The target was the core shell protein Gag P30 domain-containing protein from Chiloscyllium punctatum.

Target sequence, possibly a single domain: MVILGIKEAAPRSQNFVKSFEVRQEKDETPSAFLKRLKEATRKYSGMDPDNPLAEGLLKVQFVTKSWPDIQKKLQKLDGWSERQMEELLREAQKVYVKRED

Starting antibody Fv, numbered sequentially along each chain: VH: QVQLVQSGAEVKKPGSSVKVSCKASGGPIVDRPIGWVRQAPGQGLEWVGSVFLMFDSVNYARKFQGRVTITADKSSNIAYMELTSLRFEDTAVYYCARGRVSSDDDDDDGVPIGLAVWGQGTTVTVSS VL: QSALTQPPSASGSPGQSVTISCTGTYNDIGQYNYVSWYQQHAGKVPKLMIFEVSKRPSGVPDRFSGSKSGNTASLTVSGLQAEDEADYYCSSVVVATKEYVFGGGTKLTVL

Computed backbone of the complex, before any changes:
Amino acid sequence: MVILGIKEAAPRSQNFVKSFEVRQEKDETPSAFLKRLKEATRKYSGMDPDNPLAEGLLKVQFVTKSWPDIQKKLQKLDGWSERQMEELLREAQKVYVKRED
Amino acid sequence: QVQLVQSGAEVKKPGSSVKVSCKASGGPIVDRPIGWVRQAPGQGLEWVGSVFLMFDSVNYARKFQGRVTITADKSSNIAYMELTSLRFEDTAVYYCARGRVSSDDDDDDGVPIGLAVWGQGTTVTVSS
Amino acid sequence: QSALTQPPSASGSPGQSVTISCTGTYNDIGQYNYVSWYQQHAGKVPKLMIFEVSKRPSGVPDRFSGSKSGNTASLTVSGLQAEDEADYYCSSVVVATKEYVFGGGTKLTVL
């Protein structure tokens, strides 16, 4: 867990660790999941989700906290940590839509 | 089970426009393509176009390009087809249908590879 | 104008097999496996019977089968029954232009 050295900036007594508890629900779309991650980042760390540091963290969370089928696909992409979030989102969406009804 | 319910029959004059709605229940429309197919009296099936919200993809049959607009609203779970500059030959039953996507890793651009769930149809009559 | 060519009619007796053809080009049938077949009874909405050339949706009996060779797809209805009397449409996807295309339809009569 990479929370050491990050100052608690939330206006409430909530702690940064709670942002790592957000995981994709099975029937949650990848874009809805990413939105929840951004909201959790703002709420529990006080960081602007569009901040470059927050974007890197969000990318790691998006990849590692996605539903297992999506996580497996994303982690196999060469250099996924260097890809843009929009590209990772699109790859996640491709897995999501190919699921059986 | 996903079900599609369409708006009621329309009688229109030549040169006017029609907007048909297609409401889904039992599942979202965002994660599957929604296609529009029409059938003139005594005729076969004809594709009009489709929308796939997840990828912001809209495709129209060449015949309708410039006269048709297909949209969908995620929050209401309703897809729409609007056809303008109506002609007598636009008289048809207009169906919406929820499509399947390819099982391959190929193209994900939102043209359905099969229309699995159909609405009941909306009769549009163009008459003077 | 249909992009795919089907015979306008086909017929068979109960218990027999009937095959309906659907002929297109490399660009619409040959290149990819996106052929579908629809059944439409008179006055009813179409029903998907086959997708991706040969796959059956849940609830479609296995006496309906699909295949493809070159630029021609086929729907075979075996063990023909009276309720199989309907119009049948093939469809495919032209991937290069992102167009969905239908055949002209085949009226299947059960004698």

Every structure and binding outcome here was predicted from a modelled interface, not measured.

The first design paired heavy-chain F55Q and S102W, and predicted binding was far weaker. Heavy-chain Phe55, in CDR-H2, had rested against the target's helical Arg90, Gln93, Lys94 and Val97, while Ser102 in CDR-H3 only grazed target Lys98. The new complex could not be placed reliably. Losing the aromatic ring was a plausible cause, although the bulky tryptophan could also have contributed.

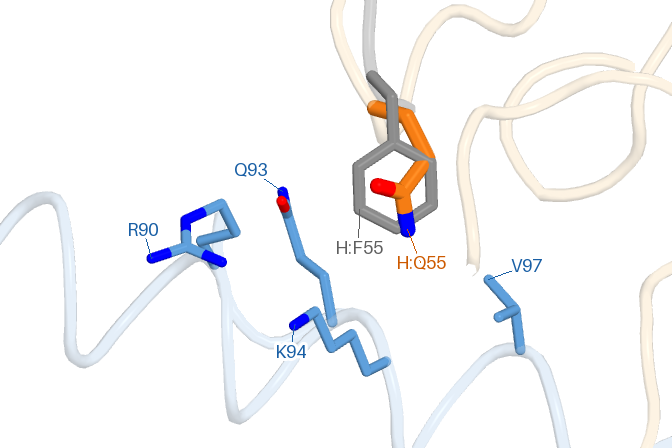
Heavy-chain F55Q, with the old side chain in gray, the new one in orange, and target Arg90, Gln93, Lys94 and Val97 in blue. These views use one predicted model apiece and draw its polar contacts as dashes; the discussion ignores those that don't recur across predictions.

Heavy-chain R32I, in CDR-H1, sent computed binding sharply down from the starting design. The arginine had hydrogen-bonded to the backbone of target Val97 and Arg99 and formed a salt bridge with Asp101. An isoleucine side chain can do neither, which probably explained why no dependable binding mode emerged.

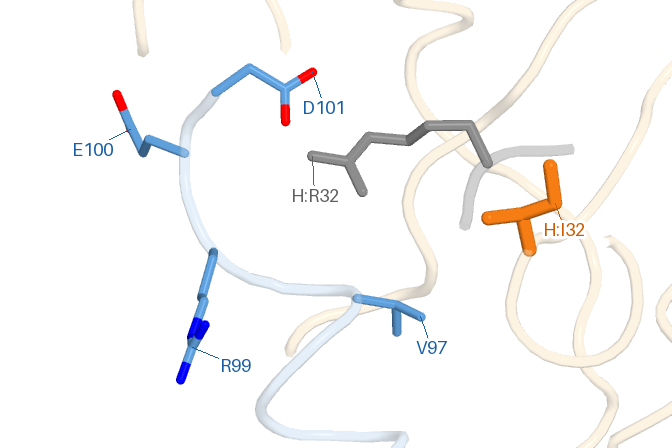
Heavy-chain R32I beside target Val97, Arg99, Glu100 and Asp101.

Together, heavy-chain F55Y and D105N were predicted to diminish binding greatly. Tyrosine added a hydroxyl to the ring lying on the target helix, and asparagine removed the CDR-H3 charge that had paired with target Lys98. The modelled arrangement was uncertain, and neither substitution could be singled out.

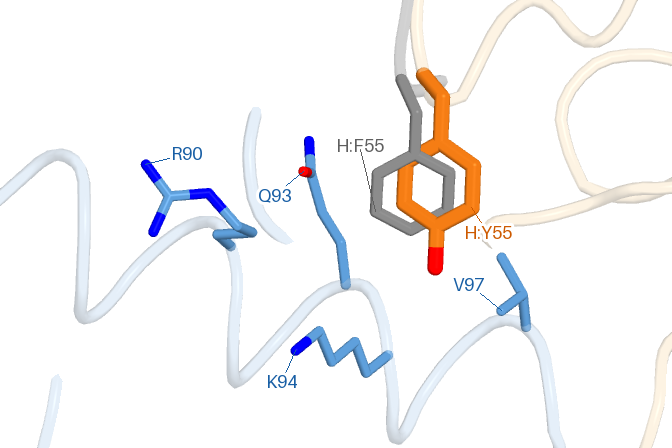
Heavy-chain F55Y near target Arg90, Gln93, Lys94 and Val97.

With heavy-chain F55A alone, the modelled interaction got much weaker, again without a trustworthy placement. A methyl group could hardly cover the stretch of target helix that phenylalanine had, suggesting that this broad nonpolar contact anchored the antibody. The starting design remained the current lead.

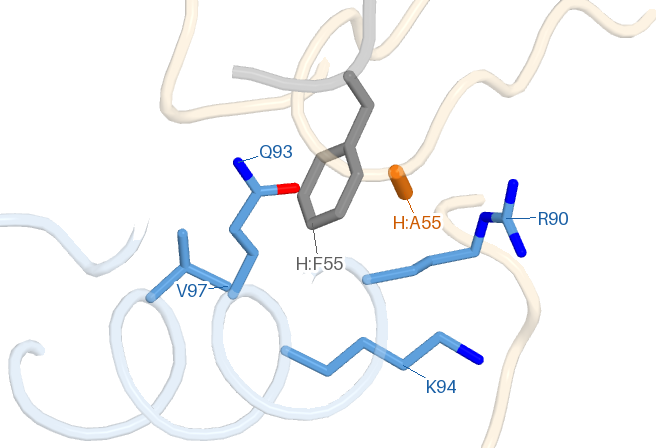
Heavy-chain F55A with target Arg90, Gln93, Lys94 and Val97.

Heavy-chain R32K and G110V came next, and computed binding went up. Lys32 kept the hydrogen bonds to the backbone of target Val97 and Arg99 but not the salt bridge to Asp101. In CDR-H3, Val110 settled against target Lys94 and Val97, where glycine had made no lasting contact, while heavy-chain Asp105 lost its bridge to target Lys98. The added nonpolar contact may have outweighed the lost charge pairs. Both substitutions entered the current lead.

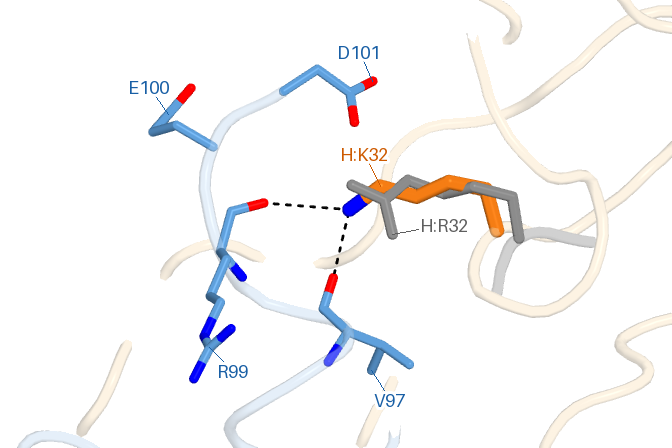
Heavy-chain R32K alongside target Val97, Arg99, Glu100 and Asp101.

For heavy-chain V30L with M54L, predicted binding was weaker than for the current lead. Position 30 made no stable target contact with either side chain. Met54 in CDR-H2 had touched target Thr29, Gln93, Tyr96 and Val97. Leucine gained a backbone hydrogen bond with Gln93 but let go of Tyr96 and Val97, perhaps because its branched shape lacked methionine's reach.

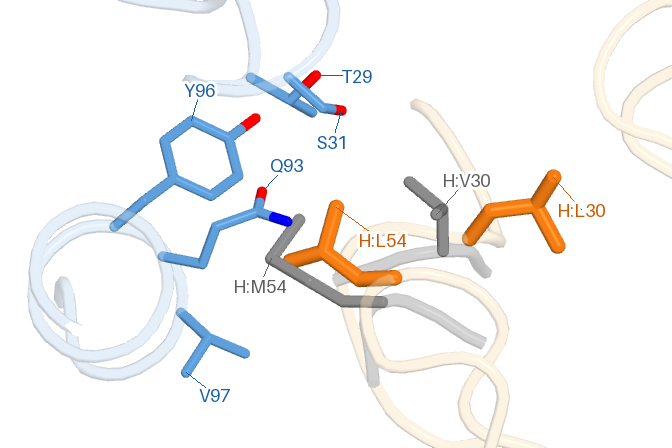
Heavy-chain M54L and V30L with target Thr29, Ser31, Gln93, Tyr96 and Val97.

Combining heavy-chain P28R with light-chain Y32H was predicted to boost binding greatly. Where proline had not engaged the target, Arg28 in CDR-H1 hydrogen-bonded to the backbone of target Asp27 and to Tyr96. Heavy-chain Asp31 also gained a hydrogen bond to that tyrosine. Light-chain position 32, in CDR-L1, had no persistent contact before or after, so the new polar network was the likelier explanation, though this design did not separate the substitutions. Both were carried forward.

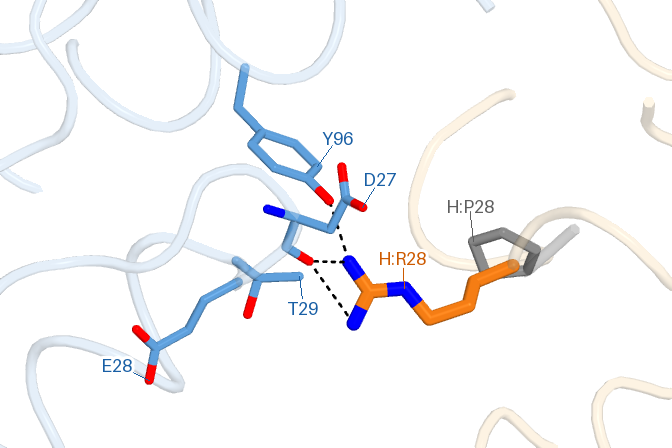
Heavy-chain P28R near target Asp27, Glu28, Thr29 and Tyr96.

The next design carried heavy-chain D31N and K32R, and the modelled interaction got weaker. Asn31 still lay against target Tyr96 but lacked the hydrogen bond. Arg32 recovered the salt bridge to target Asp101, while heavy-chain Arg100 lost one to target Glu100. The recovered bridge apparently did not make up for these losses.

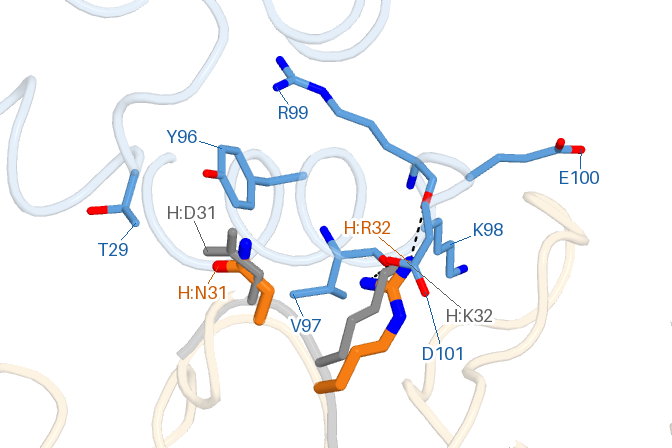
Heavy-chain K32R and D31N with target Thr29 and the stretch from Tyr96 to Asp101.

After heavy-chain G114A, predicted binding was stronger, and this design became the current lead. Neither residue at this CDR-H3 position held a contact with the target, so the contacts did not explain the gain. Alanine may have restricted the loop's flexibility.

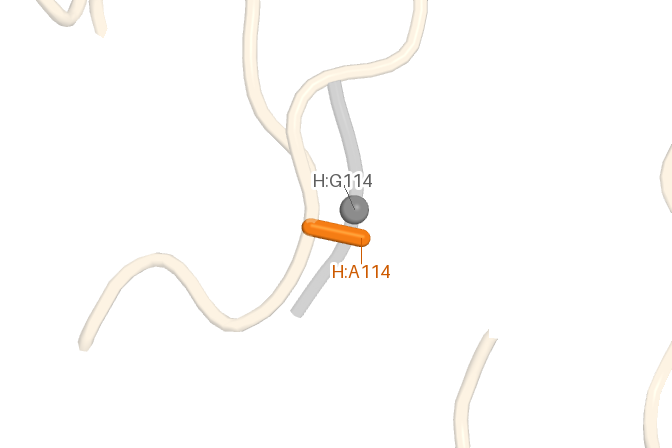
Heavy-chain G114A, with no target residue near enough to be drawn.

Heavy-chain D31T made the modelled interaction far weaker. Threonine stayed against target Tyr96, but the hydrogen bond disappeared, as it had with asparagine. This single substitution suggested that aspartate's carboxylate, a good acceptor for a tyrosine hydroxyl, mattered beyond simple contact.

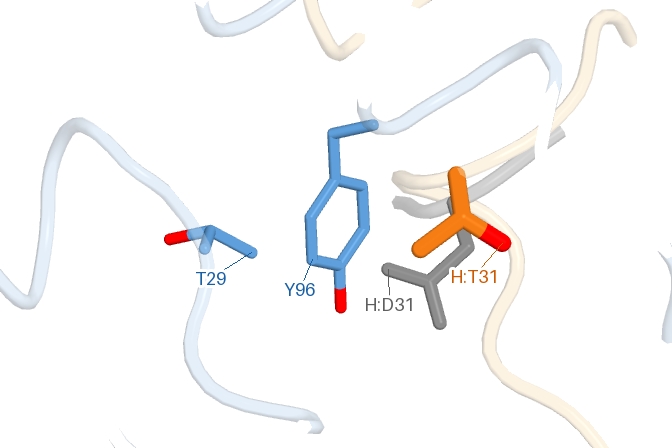
Heavy-chain D31T beside target Thr29 and Tyr96.

When heavy-chain R28S and D109G were introduced, computed binding went down steeply. The short serine lost arginine's hydrogen bonds to target Asp27 and Tyr96, and the bond from heavy-chain Asp31 to Tyr96 went too. Heavy-chain Asp109 had paired with target Arg90 at the start but had no stable contact in the current lead, and neither did glycine. The broken CDR-H1 network was therefore the more probable cause.

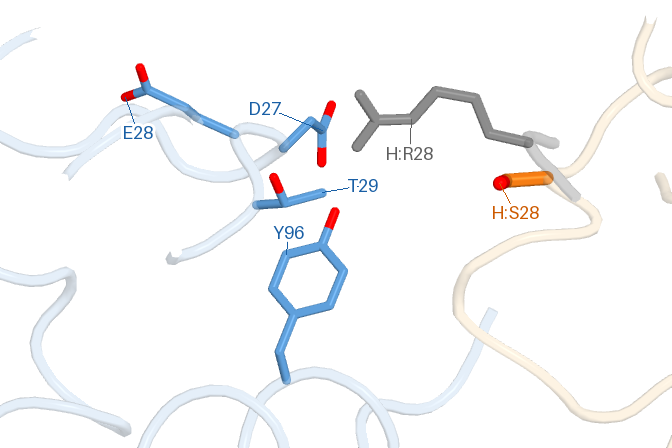
Heavy-chain R28S with target Asp27, Glu28, Thr29 and Tyr96.

Heavy-chain M54F was predicted to diminish binding. Phenylalanine touched the same target residues as methionine, but neighbouring heavy-chain Phe55 lost contact with target Gln93. Elsewhere, heavy-chain Asp108 gained a backbone hydrogen bond with target Lys94, and heavy-chain Val110 regained a lapsed contact with target Val97. The contacts gave no clear explanation, though a rigid ring may have fitted less easily than flexible methionine.

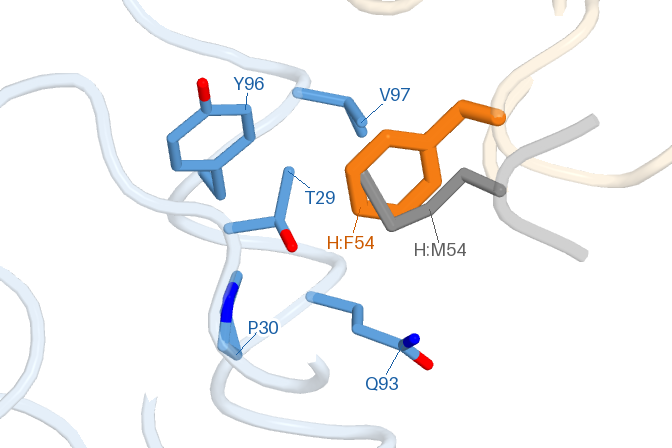
Heavy-chain M54F among target Thr29, Pro30, Gln93, Tyr96 and Val97.

With heavy-chain D31F, predicted binding was much weaker. The ring lay against target Thr29 and Tyr96 but could not supply aspartate's hydrogen bond. Heavy-chain Arg28 also lost its bonds to target Asp27 and Tyr96, and heavy-chain Met54 came away from target Thr29, as though the larger side chain had crowded its neighbours.

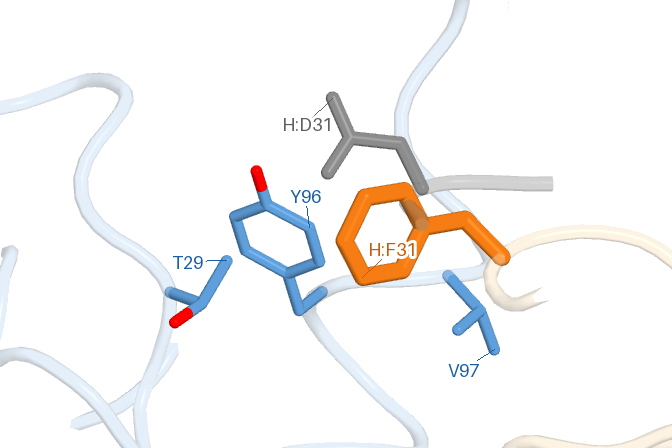
Heavy-chain D31F near target Thr29, Tyr96 and Val97.

Heavy-chain R98Y and D104N, both in CDR-H3, brought computed binding far down. Tyr98 made no lasting contact where arginine had formed a salt bridge with target Asp101, whereas Asn104 preserved the backbone hydrogen bond with target Lys98. The lost bridge was the likelier cause, although removing the charge at position 104 could have mattered.

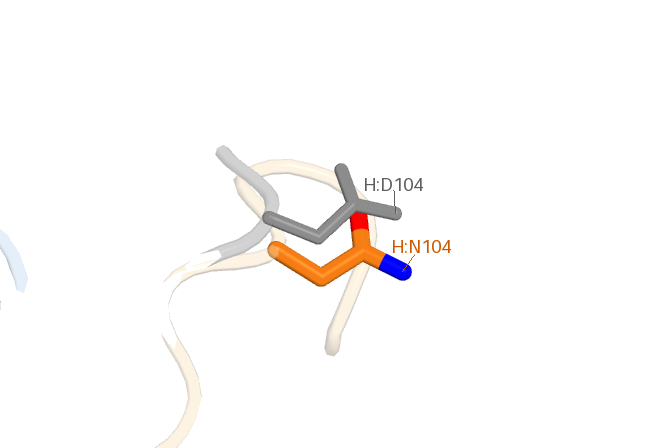
Heavy-chain D104N, with no target residue close enough to appear.

Heavy-chain S102Q left predicted binding about the same, and the current lead was kept. Ser102 had by then acquired a backbone hydrogen bond with target Lys98, a residue that glutamine only brushed. Heavy-chain Asp107 also lost its backbone bond with that lysine, while heavy-chain Asp109 regained its salt bridge to target Arg90. These changes may have offset one another.

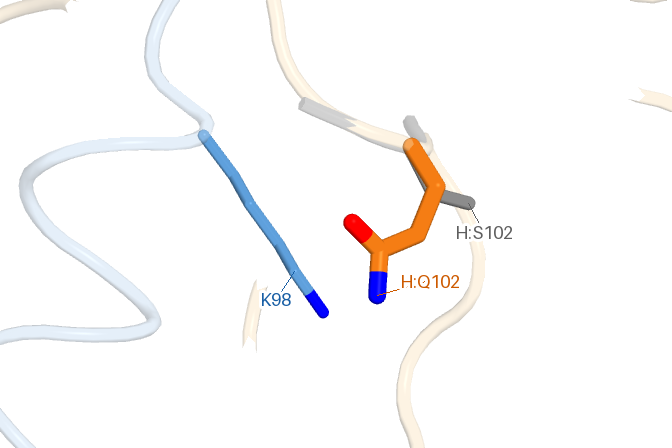
Heavy-chain S102Q beside target Lys98.

The best design overall carried heavy-chain P28R, R32K, G110V and G114A with light-chain Y32H. Its predicted binding was far stronger than the starting design's, and its interface was modelled with confidence.

Final sequence: VH: QVQLVQSGAEVKKPGSSVKVSCKASGGRIVDKPIGWVRQAPGQGLEWVGSVFLMFDSVNYARKFQGRVTITADKSSNIAYMELTSLRFEDTAVYYCARGRVSSDDDDDDVVPIALAVWGQGTTVTVSS VL: QSALTQPPSASGSPGQSVTISCTGTYNDIGQHNYVSWYQQHAGKVPKLMIFEVSKRPSGVPDRFSGSKSGNTASLTVSGLQAEDEADYYCSSVVVATKEYVFGGGTKLTVL

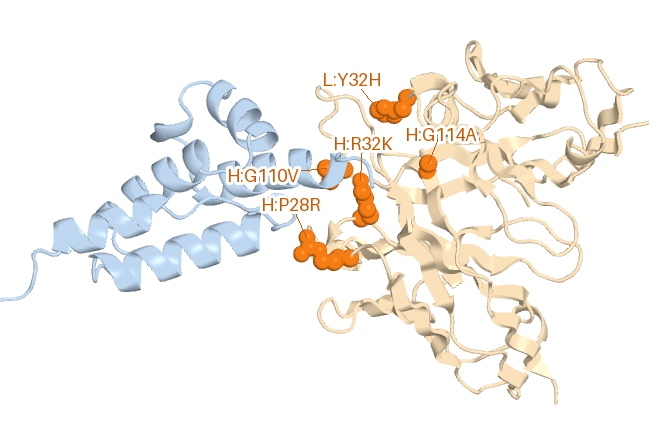
The whole final complex, with the target in pale blue, the antibody in pale orange and side chains that differ from the start as orange spheres.

Overall, the predictions favored a heavy chain that covered the target helix around Val97 with nonpolar side chains and met the adjoining loops with polar ones. Heavy-chain Phe52, Met54, Phe55 and Val101 supplied the nonpolar contact, with flexible methionine preferred at 54 and phenylalanine at 55. In CDR-H1, they favored a long hydrogen-bond donor, Arg28, and an acceptor, Asp31, together engaging target Tyr96, plus a positively charged donor at 32 for the backbone of target Val97 and Arg99. In CDR-H3, Arg98 and Arg100 paired with target Asp101 and Glu100 respectively, while Ser102, Asp104 and Asp107 made backbone hydrogen bonds with target Lys98. Alanine was preferred to glycine at heavy-chain 114 despite making no direct contact.

The predictions argued against shrinking heavy-chain Phe55, placing a ring at 54, putting a nonpolar residue at 32 or replacing Asp31. Less directly, the paired substitutions also argued against polar groups at heavy-chain 55, leucine at 54, and removing Arg28 or Arg98.